Substitutions in a minibinder against a SoFic-like adenylyltransferase domain protein

The target was an adenylyltransferase SoFic-like C-terminal domain-containing protein from Flavihumibacter sp. CACIAM 22H1, possibly a single domain of it. Its site was a largely helical surface of aliphatic and aromatic side chains, interspersed with polar and charged ones.

Target sequence: MVNNGLLEIPILYLSKYIIENKRAYYEGLRKVTEENKWTDWIMYMLDGIETTALYTQQKIDSIIILMSETEKFLKEKAGDIYSKELLEIIFRQPYSKRKFLEDEGLVKKKTAGTYLAKLEEIGLLNSITVGKEKLYINRRLFDILKK

Starting binder sequence: GKEEVEEFKRRVRAAADEFVASVEERVANEDSPHRRRFAIKLAKSFGKILAETAIELVDRPAEEQ

Folding the sequences together gives this model.
Amino acid sequence: MVNNGLLEIPILYLSKYIIENKRAYYEGLRKVTEENKWTDWIMYMLDGIETTALYTQQKIDSIIILMSETEKFLKEKAGDIYSKELLEIIFRQPYSKRKFLEDEGLVKKKTAGTYLAKLEEIGLLNSITVGKEKLYINRRLFDILKK
Amino acid sequence: GKEEVEEFKRRVRAAADEFVASVEERVANEDSPHRRRFAIKLAKSFGKILAETAIELVDRPAEEQ
């Protein structure tokens, strides 16, 4: 499993395009391999790229709106812990954990859990336990990316 | 052939650049400098990864030729 967060989303969206149009994908490959004809394969890939880029653009637009709403809410309900660095951490991927805050130098180990607990208390994150780890889900971000 | 693949690579890289430029334009009036920078950073990363992945997929058939 790759843990690069939002940076891997374009790969998922391109893969989704291919999966949803896989007959044309494999027919294009067949023509390259068996007939040395590249046109259908190239056009398929260009259409996939263009579709994926437009889809991703819409997602970025939605994320920026959500960030703005979340920033306003954080300043109102938890201004004492607010920083733009904290906002970026919880938007870097659809979940957070203590190590993310610690590795960025935002807070020391003793404080990272307190910050995440506050974010859960005000309703921005929801925790789940996966194995030994407690993960704090940014549900609204997750929903934007999943859709 | 090889010429078609190289033309594809040029078009994909240009499309990635246009994608980044489009996001830069759409966020130009965003009041928050840090949200603007975040969006542009995300777009640059998305464009790069998308272009590299697409080029990799097209190159695989060419390597078998």

The 65-residue binder laid two helices along this site. Each variant was compared with the working design, meaning the best sequence up to that point. All structures and outcomes came from computation, and none was measured experimentally.

1. L50F/P61G was predicted to destabilize the complex. In binder helix 2, F50 reached target P10 and T56 but gave up the leucine's contacts with target L14, I49 and A53. Binder P61 had rested against target L29, V32, W38 and W41, whereas glycine only grazed L29. Either loss of hydrophobic packing could have been responsible.

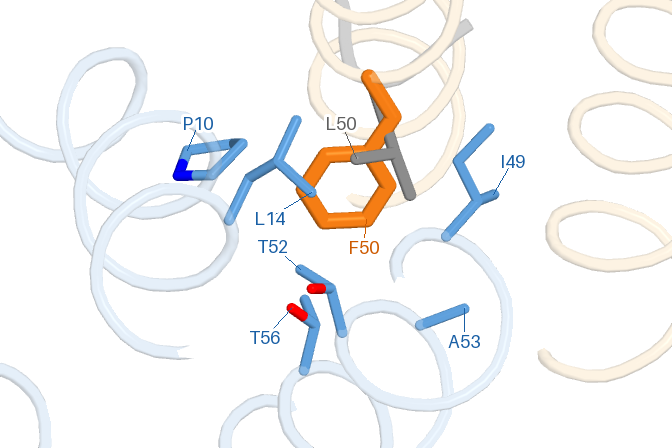
L50F is shown near target P10, L14, I49 and T56, with the old side chain gray, the new one orange and target residues blue. The close-ups each come from a single predicted structure, whose polar contacts are dashed; the description keeps to bonds found in a majority of the models.

2. L42V/A62W was computed to be strongly unfavorable. Binder L42 had lain against target L6 and I60, while A62, at the end of helix 2, had scarcely reached target W38. The variant could not be placed reliably on the target, so its contacts offered no explanation.

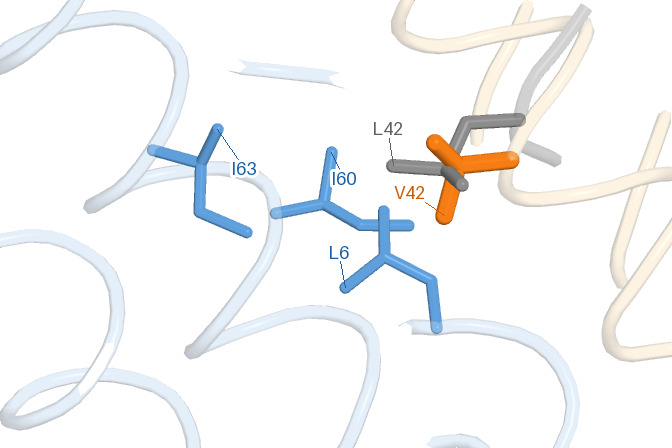
L42V is shown with target L6, I60 and I63.

3. F8L/L42F was predicted to destabilize the complex greatly. In helix 1, binder F8 had covered target I42, M45 and L46. The variant shrank that side chain and enlarged the one facing target L6 and I60. No dependable binding arrangement emerged, and neither substitution could be singled out.

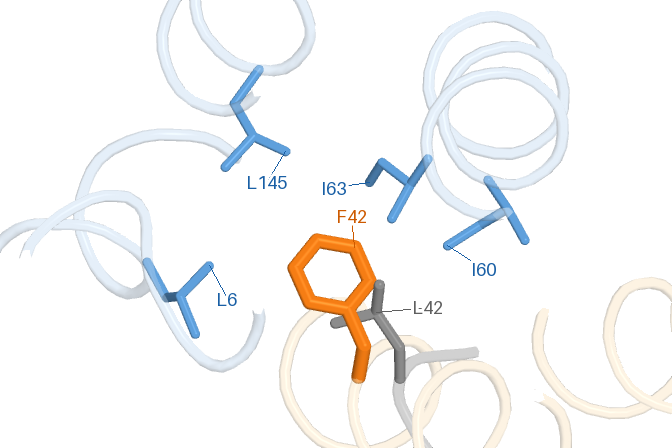
L42F is shown with target L6, I60, I63 and L145.

4. For H34N/A39L, the computed effect was highly unfavorable. Early in helix 2, binder H34 had touched target K84, and binder A39 had sat against target I64. Leucine may have crowded a space suited to alanine, but the modelled complex was too uncertain to show this.

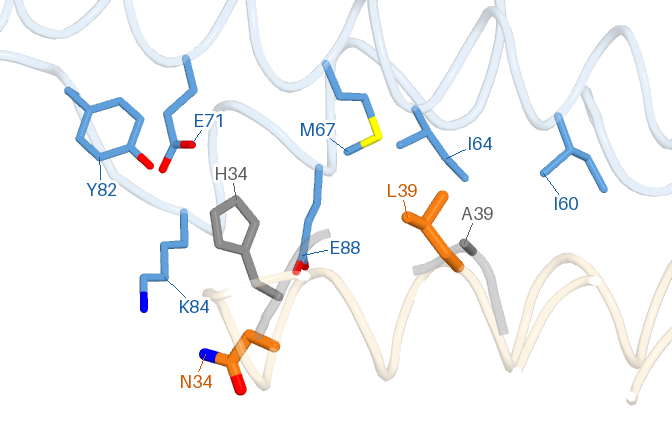
H34N/A39L is shown with target I64, M67, K84 and their neighbors.

5. H34Q was predicted to stabilize the complex and entered the working design. Glutamine kept the contact with target K84, added a hydrogen bond to its backbone and also reached target M67. Its flexible side chain probably placed a polar group where the target backbone could use it.

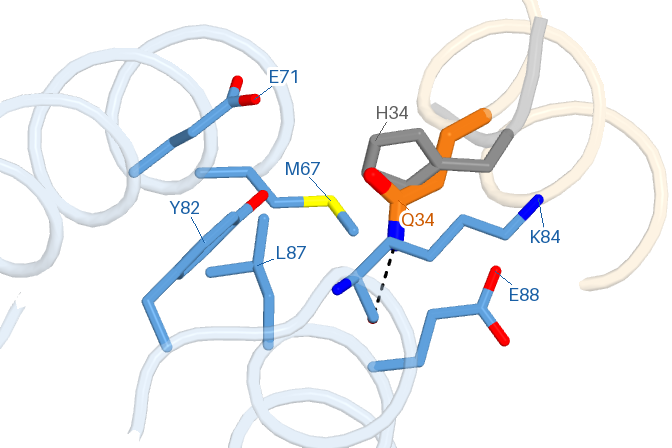
H34Q is shown with target M67, K84, L87 and E88.

6. S45E/F46M was computed to be favorable, and both substitutions were carried forward. In the middle of helix 2, E45 lay against target L7, which serine had only brushed. M46 met the same target residues as phenylalanine (L6, I9, P10, T56 and I60), and binder L50 gained contact with target P10. Fuller coverage of L7 or a more pliable fit by methionine could account for the gain.

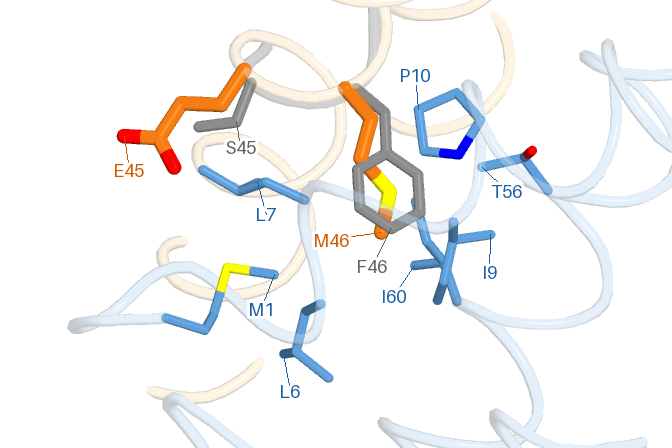
S45E/F46M is shown with target L6, L7, I9, P10, T56 and I60.

7. With E45F, the complex was predicted to be much less stable. Phenylalanine contacted target L7 as glutamate had, so the contacts did not explain the result. Greater hydrophobicity beside this leucine was evidently no advantage in itself.

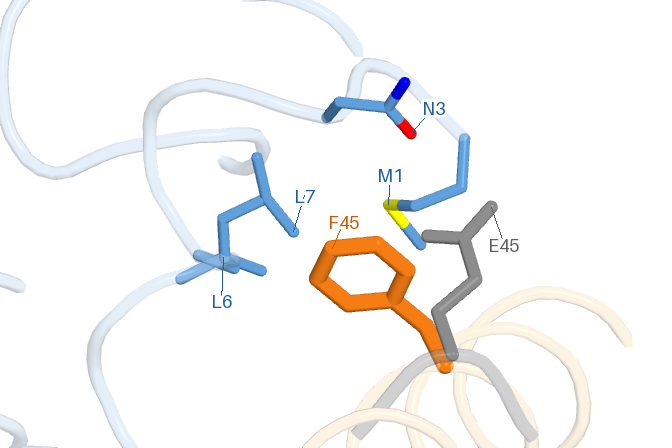
E45F is shown with target M1, N3, L6 and L7.

8. R26Q was computed to be roughly neutral and was not adopted. In helix 1, glutamine exchanged the arginine's salt bridge to target D61 for a hydrogen bond to target Q57, while still touching both residues. Binder S22 lost its own hydrogen bond to Q57. The polar gains and losses appeared to balance.

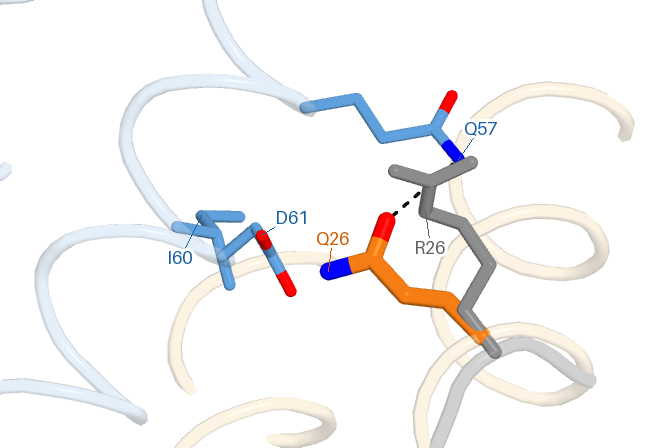
R26Q is shown with target Q57, I60 and D61.

9. V5A/A54F was predicted to destabilize the complex. Near the start of helix 1, alanine lost the valine's contact with target W38. In helix 2, F54 extended beyond target I49 to L14, M45 and G48, but binder L50 lost target L14 and binder V58 lost target W41. The ring may have made its contacts at its neighbors' expense, although its effect was not separated from that of V5A.

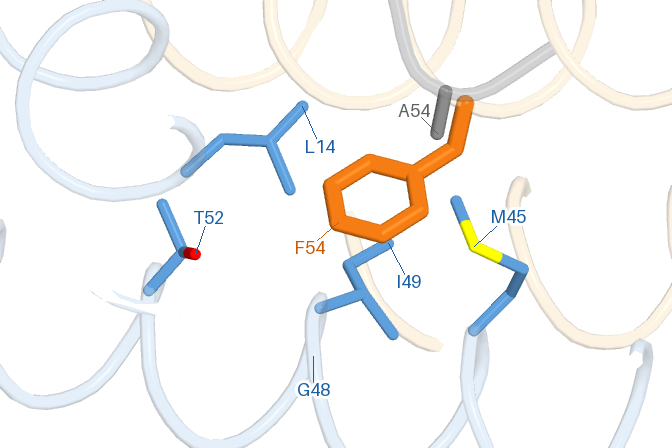
A54F is shown with target L14, M45, G48, I49 and T52.

10. G1T/Q34N was computed to be very unfavorable. The binder's N-terminal glycine had only skirted target N36 and W38, and no reliable placement was found for the variant. Asparagine, one methylene shorter than glutamine, may have fallen short of the target K84 backbone, but here, as in variant 4, it came with another substitution.

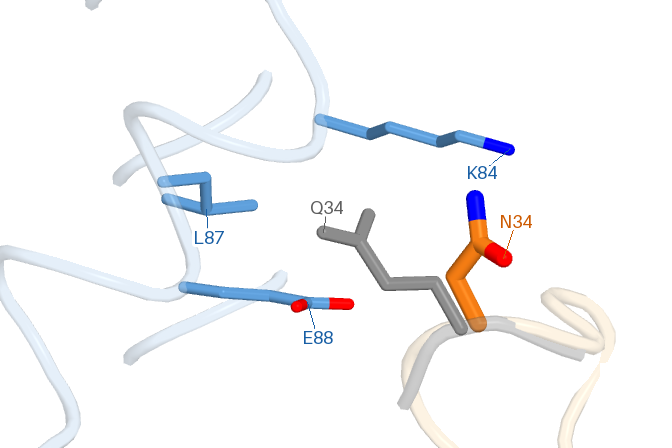
Q34N is shown with target K84, L87 and E88.

11. A16Y/I49T was predicted to stabilize the complex, and the pair joined the working design. In helix 2, T49 stayed against target L7 and I11, gave up target P10 and formed a hydrogen bond to the L7 backbone, which an isoleucine side chain cannot do. The backbone of binder V58 also gained a hydrogen bond to target W41, although binder V12 and L50 lost contact with target I49. Position 16 in helix 1 had no consistent target contact before or after, so any contribution from tyrosine was presumably indirect.

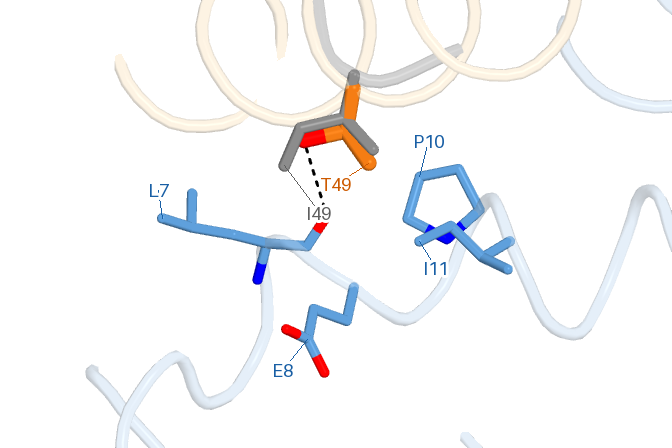
I49T is shown with target L7, E8, P10 and I11.

12. M46I was computed to be markedly unfavorable. Isoleucine retained target P10 and T56 but lost L6, I9 and I60, and the hydrogen bond from binder T49 to target L7 disappeared. The shorter, β-branched side chain probably could not span a patch that both methionine and phenylalanine had covered.

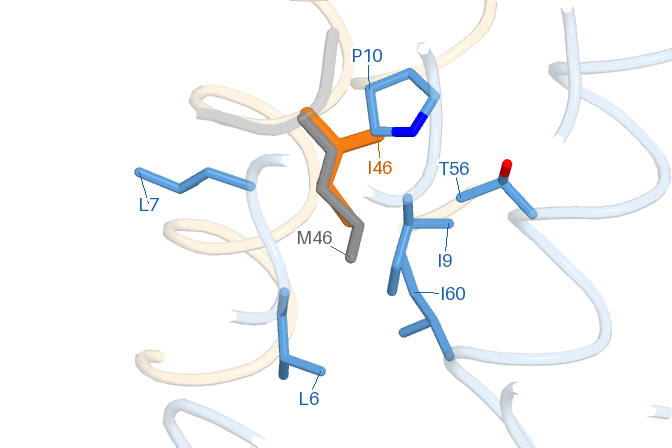
M46I is shown with target L6, L7, I9, P10, T56 and I60.

13. For F8L/Q34H, a large destabilization was predicted. Binder L8 still met target I42, M45 and L46 but no longer reached target I49, and binder V58 lost its packing against target W41. Histidine preserved the hydrogen bond to the target K84 backbone and also touched E88. The smaller side chain at position 8 was a plausible cause, but histidine had already fared worse than glutamine at position 34, so both may have contributed.

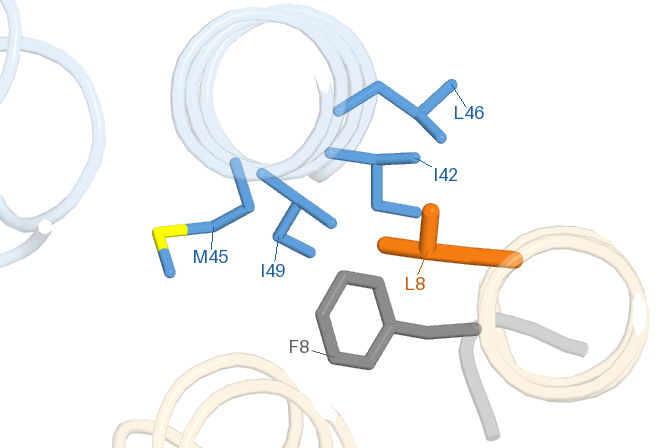
F8L is shown with target I42, M45, L46 and I49.

14. V23E/E45M was computed to be strongly unfavorable. In helix 1, E23 lost the valine's hydrophobic contact with target I60 and brought a negative charge close to target D61, where repulsion would be expected. Binder M45 kept only a marginal contact with target L7, so the penalty could not be assigned to charge alone.

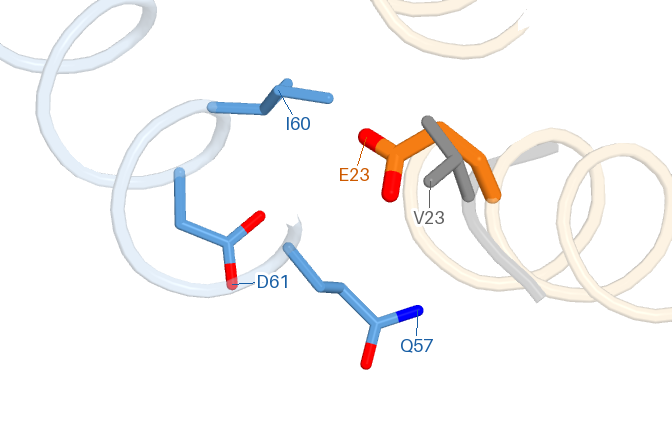
V23E is shown with target Q57, I60 and D61.

15. A15R/P61V was predicted to stabilize the complex, and both substitutions were retained. In helix 1, where alanine had made no lasting contact, R15 formed a salt bridge with target E50. Late in helix 2, V61 kept target L29 and W41 and exchanged V32 for W38. Binder L57 gained target W41 and binder Q65 gained target V32, while binder V58 lost target M45 and its hydrogen bond to W41. The benefit may have come from the charge pair, the repacked helix end or both.

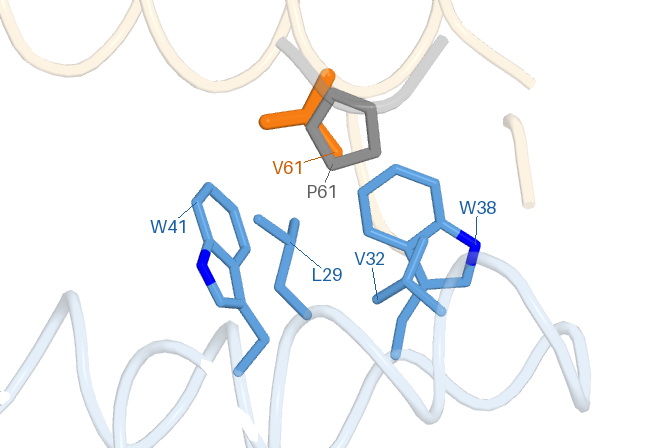
P61V is shown with target L29, V32, W38 and W41.

16. Q34I/T49I was predicted to destabilize the complex severely. The isoleucines remained against target K84 and against target L7 and I11, respectively, but the hydrogen bonds to the K84 and L7 backbones were lost. A new salt bridge from binder R37 to target E88 and extra packing by binder L50 apparently did not compensate.

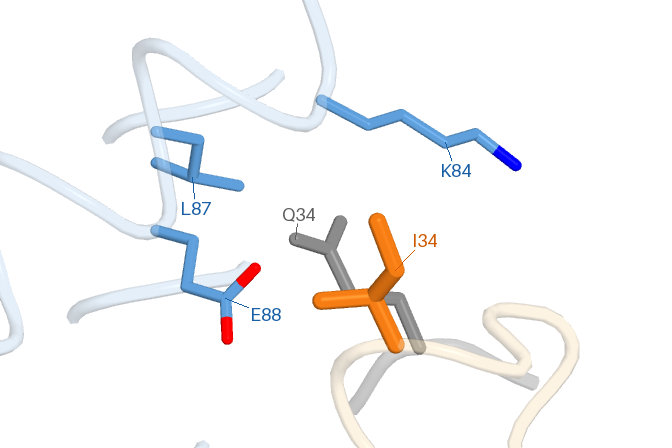
Q34I, from the Q34I/T49I variant, is shown with target K84, L87 and E88.

17. Q34I alone was computed to be unfavorable. Isoleucine touched target K84 and E88, but its nonpolar side chain could not hydrogen bond to the K84 backbone. The penalty was smaller than in variant 16, suggesting that T49I had carried a cost of its own and that both polar side chains mattered.

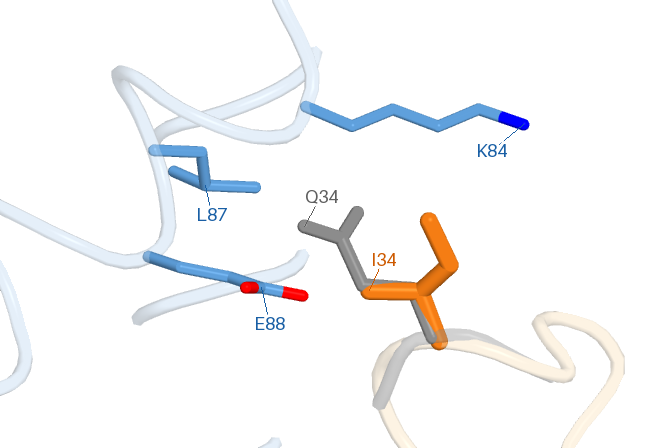
The single substitution Q34I is shown with target K84, L87 and E88.

The best design overall was variant 15, which carried A15R/A16Y/H34Q/S45E/F46M/I49T/P61V. Its complex was modelled with confidence and was predicted to be far more stable than that of the starting binder.

Final binder sequence: GKEEVEEFKRRVRARYDEFVASVEERVANEDSPQRRRFAIKLAKEMGKTLAETAIELVDRVAEEQ

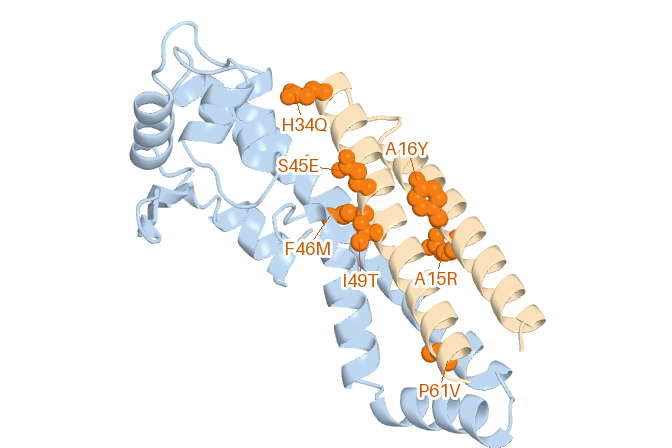
The whole final complex is shown with the target pale blue, the binder pale orange and the side chains that differ from the start as orange spheres.

The predictions favored a closely fitted hydrophobic face. Binder F8 covered target I42, M45, L46 and I49, while binder V23, L42 and a long, flexible M46 gathered around target I60. Binder V5, L57, V58 and V61 supplied aliphatic contacts around target W38 and W41. The aromatic binder residues F19 and F38 also lay in the interface but were never varied.

Around this face, the favored designs offered polar side chains to the target backbone, with glutamine at position 34 for K84 and threonine at position 49 for L7. They also placed glutamate at position 45 beside target L7, and arginines at positions 15, 26 and 35 opposite target E50, D61 and E71, although glutamine served about as well at 26.

Single substitutions argued against isoleucine at binder position 34 or 46 and phenylalanine at 45. Less certainly, because the evidence came from paired substitutions, the predictions also disfavored an acidic residue near target D61, smaller side chains at binder positions 5, 8 and 61, added bulk at 39, 50 and 54, and a change of size in either direction at 42.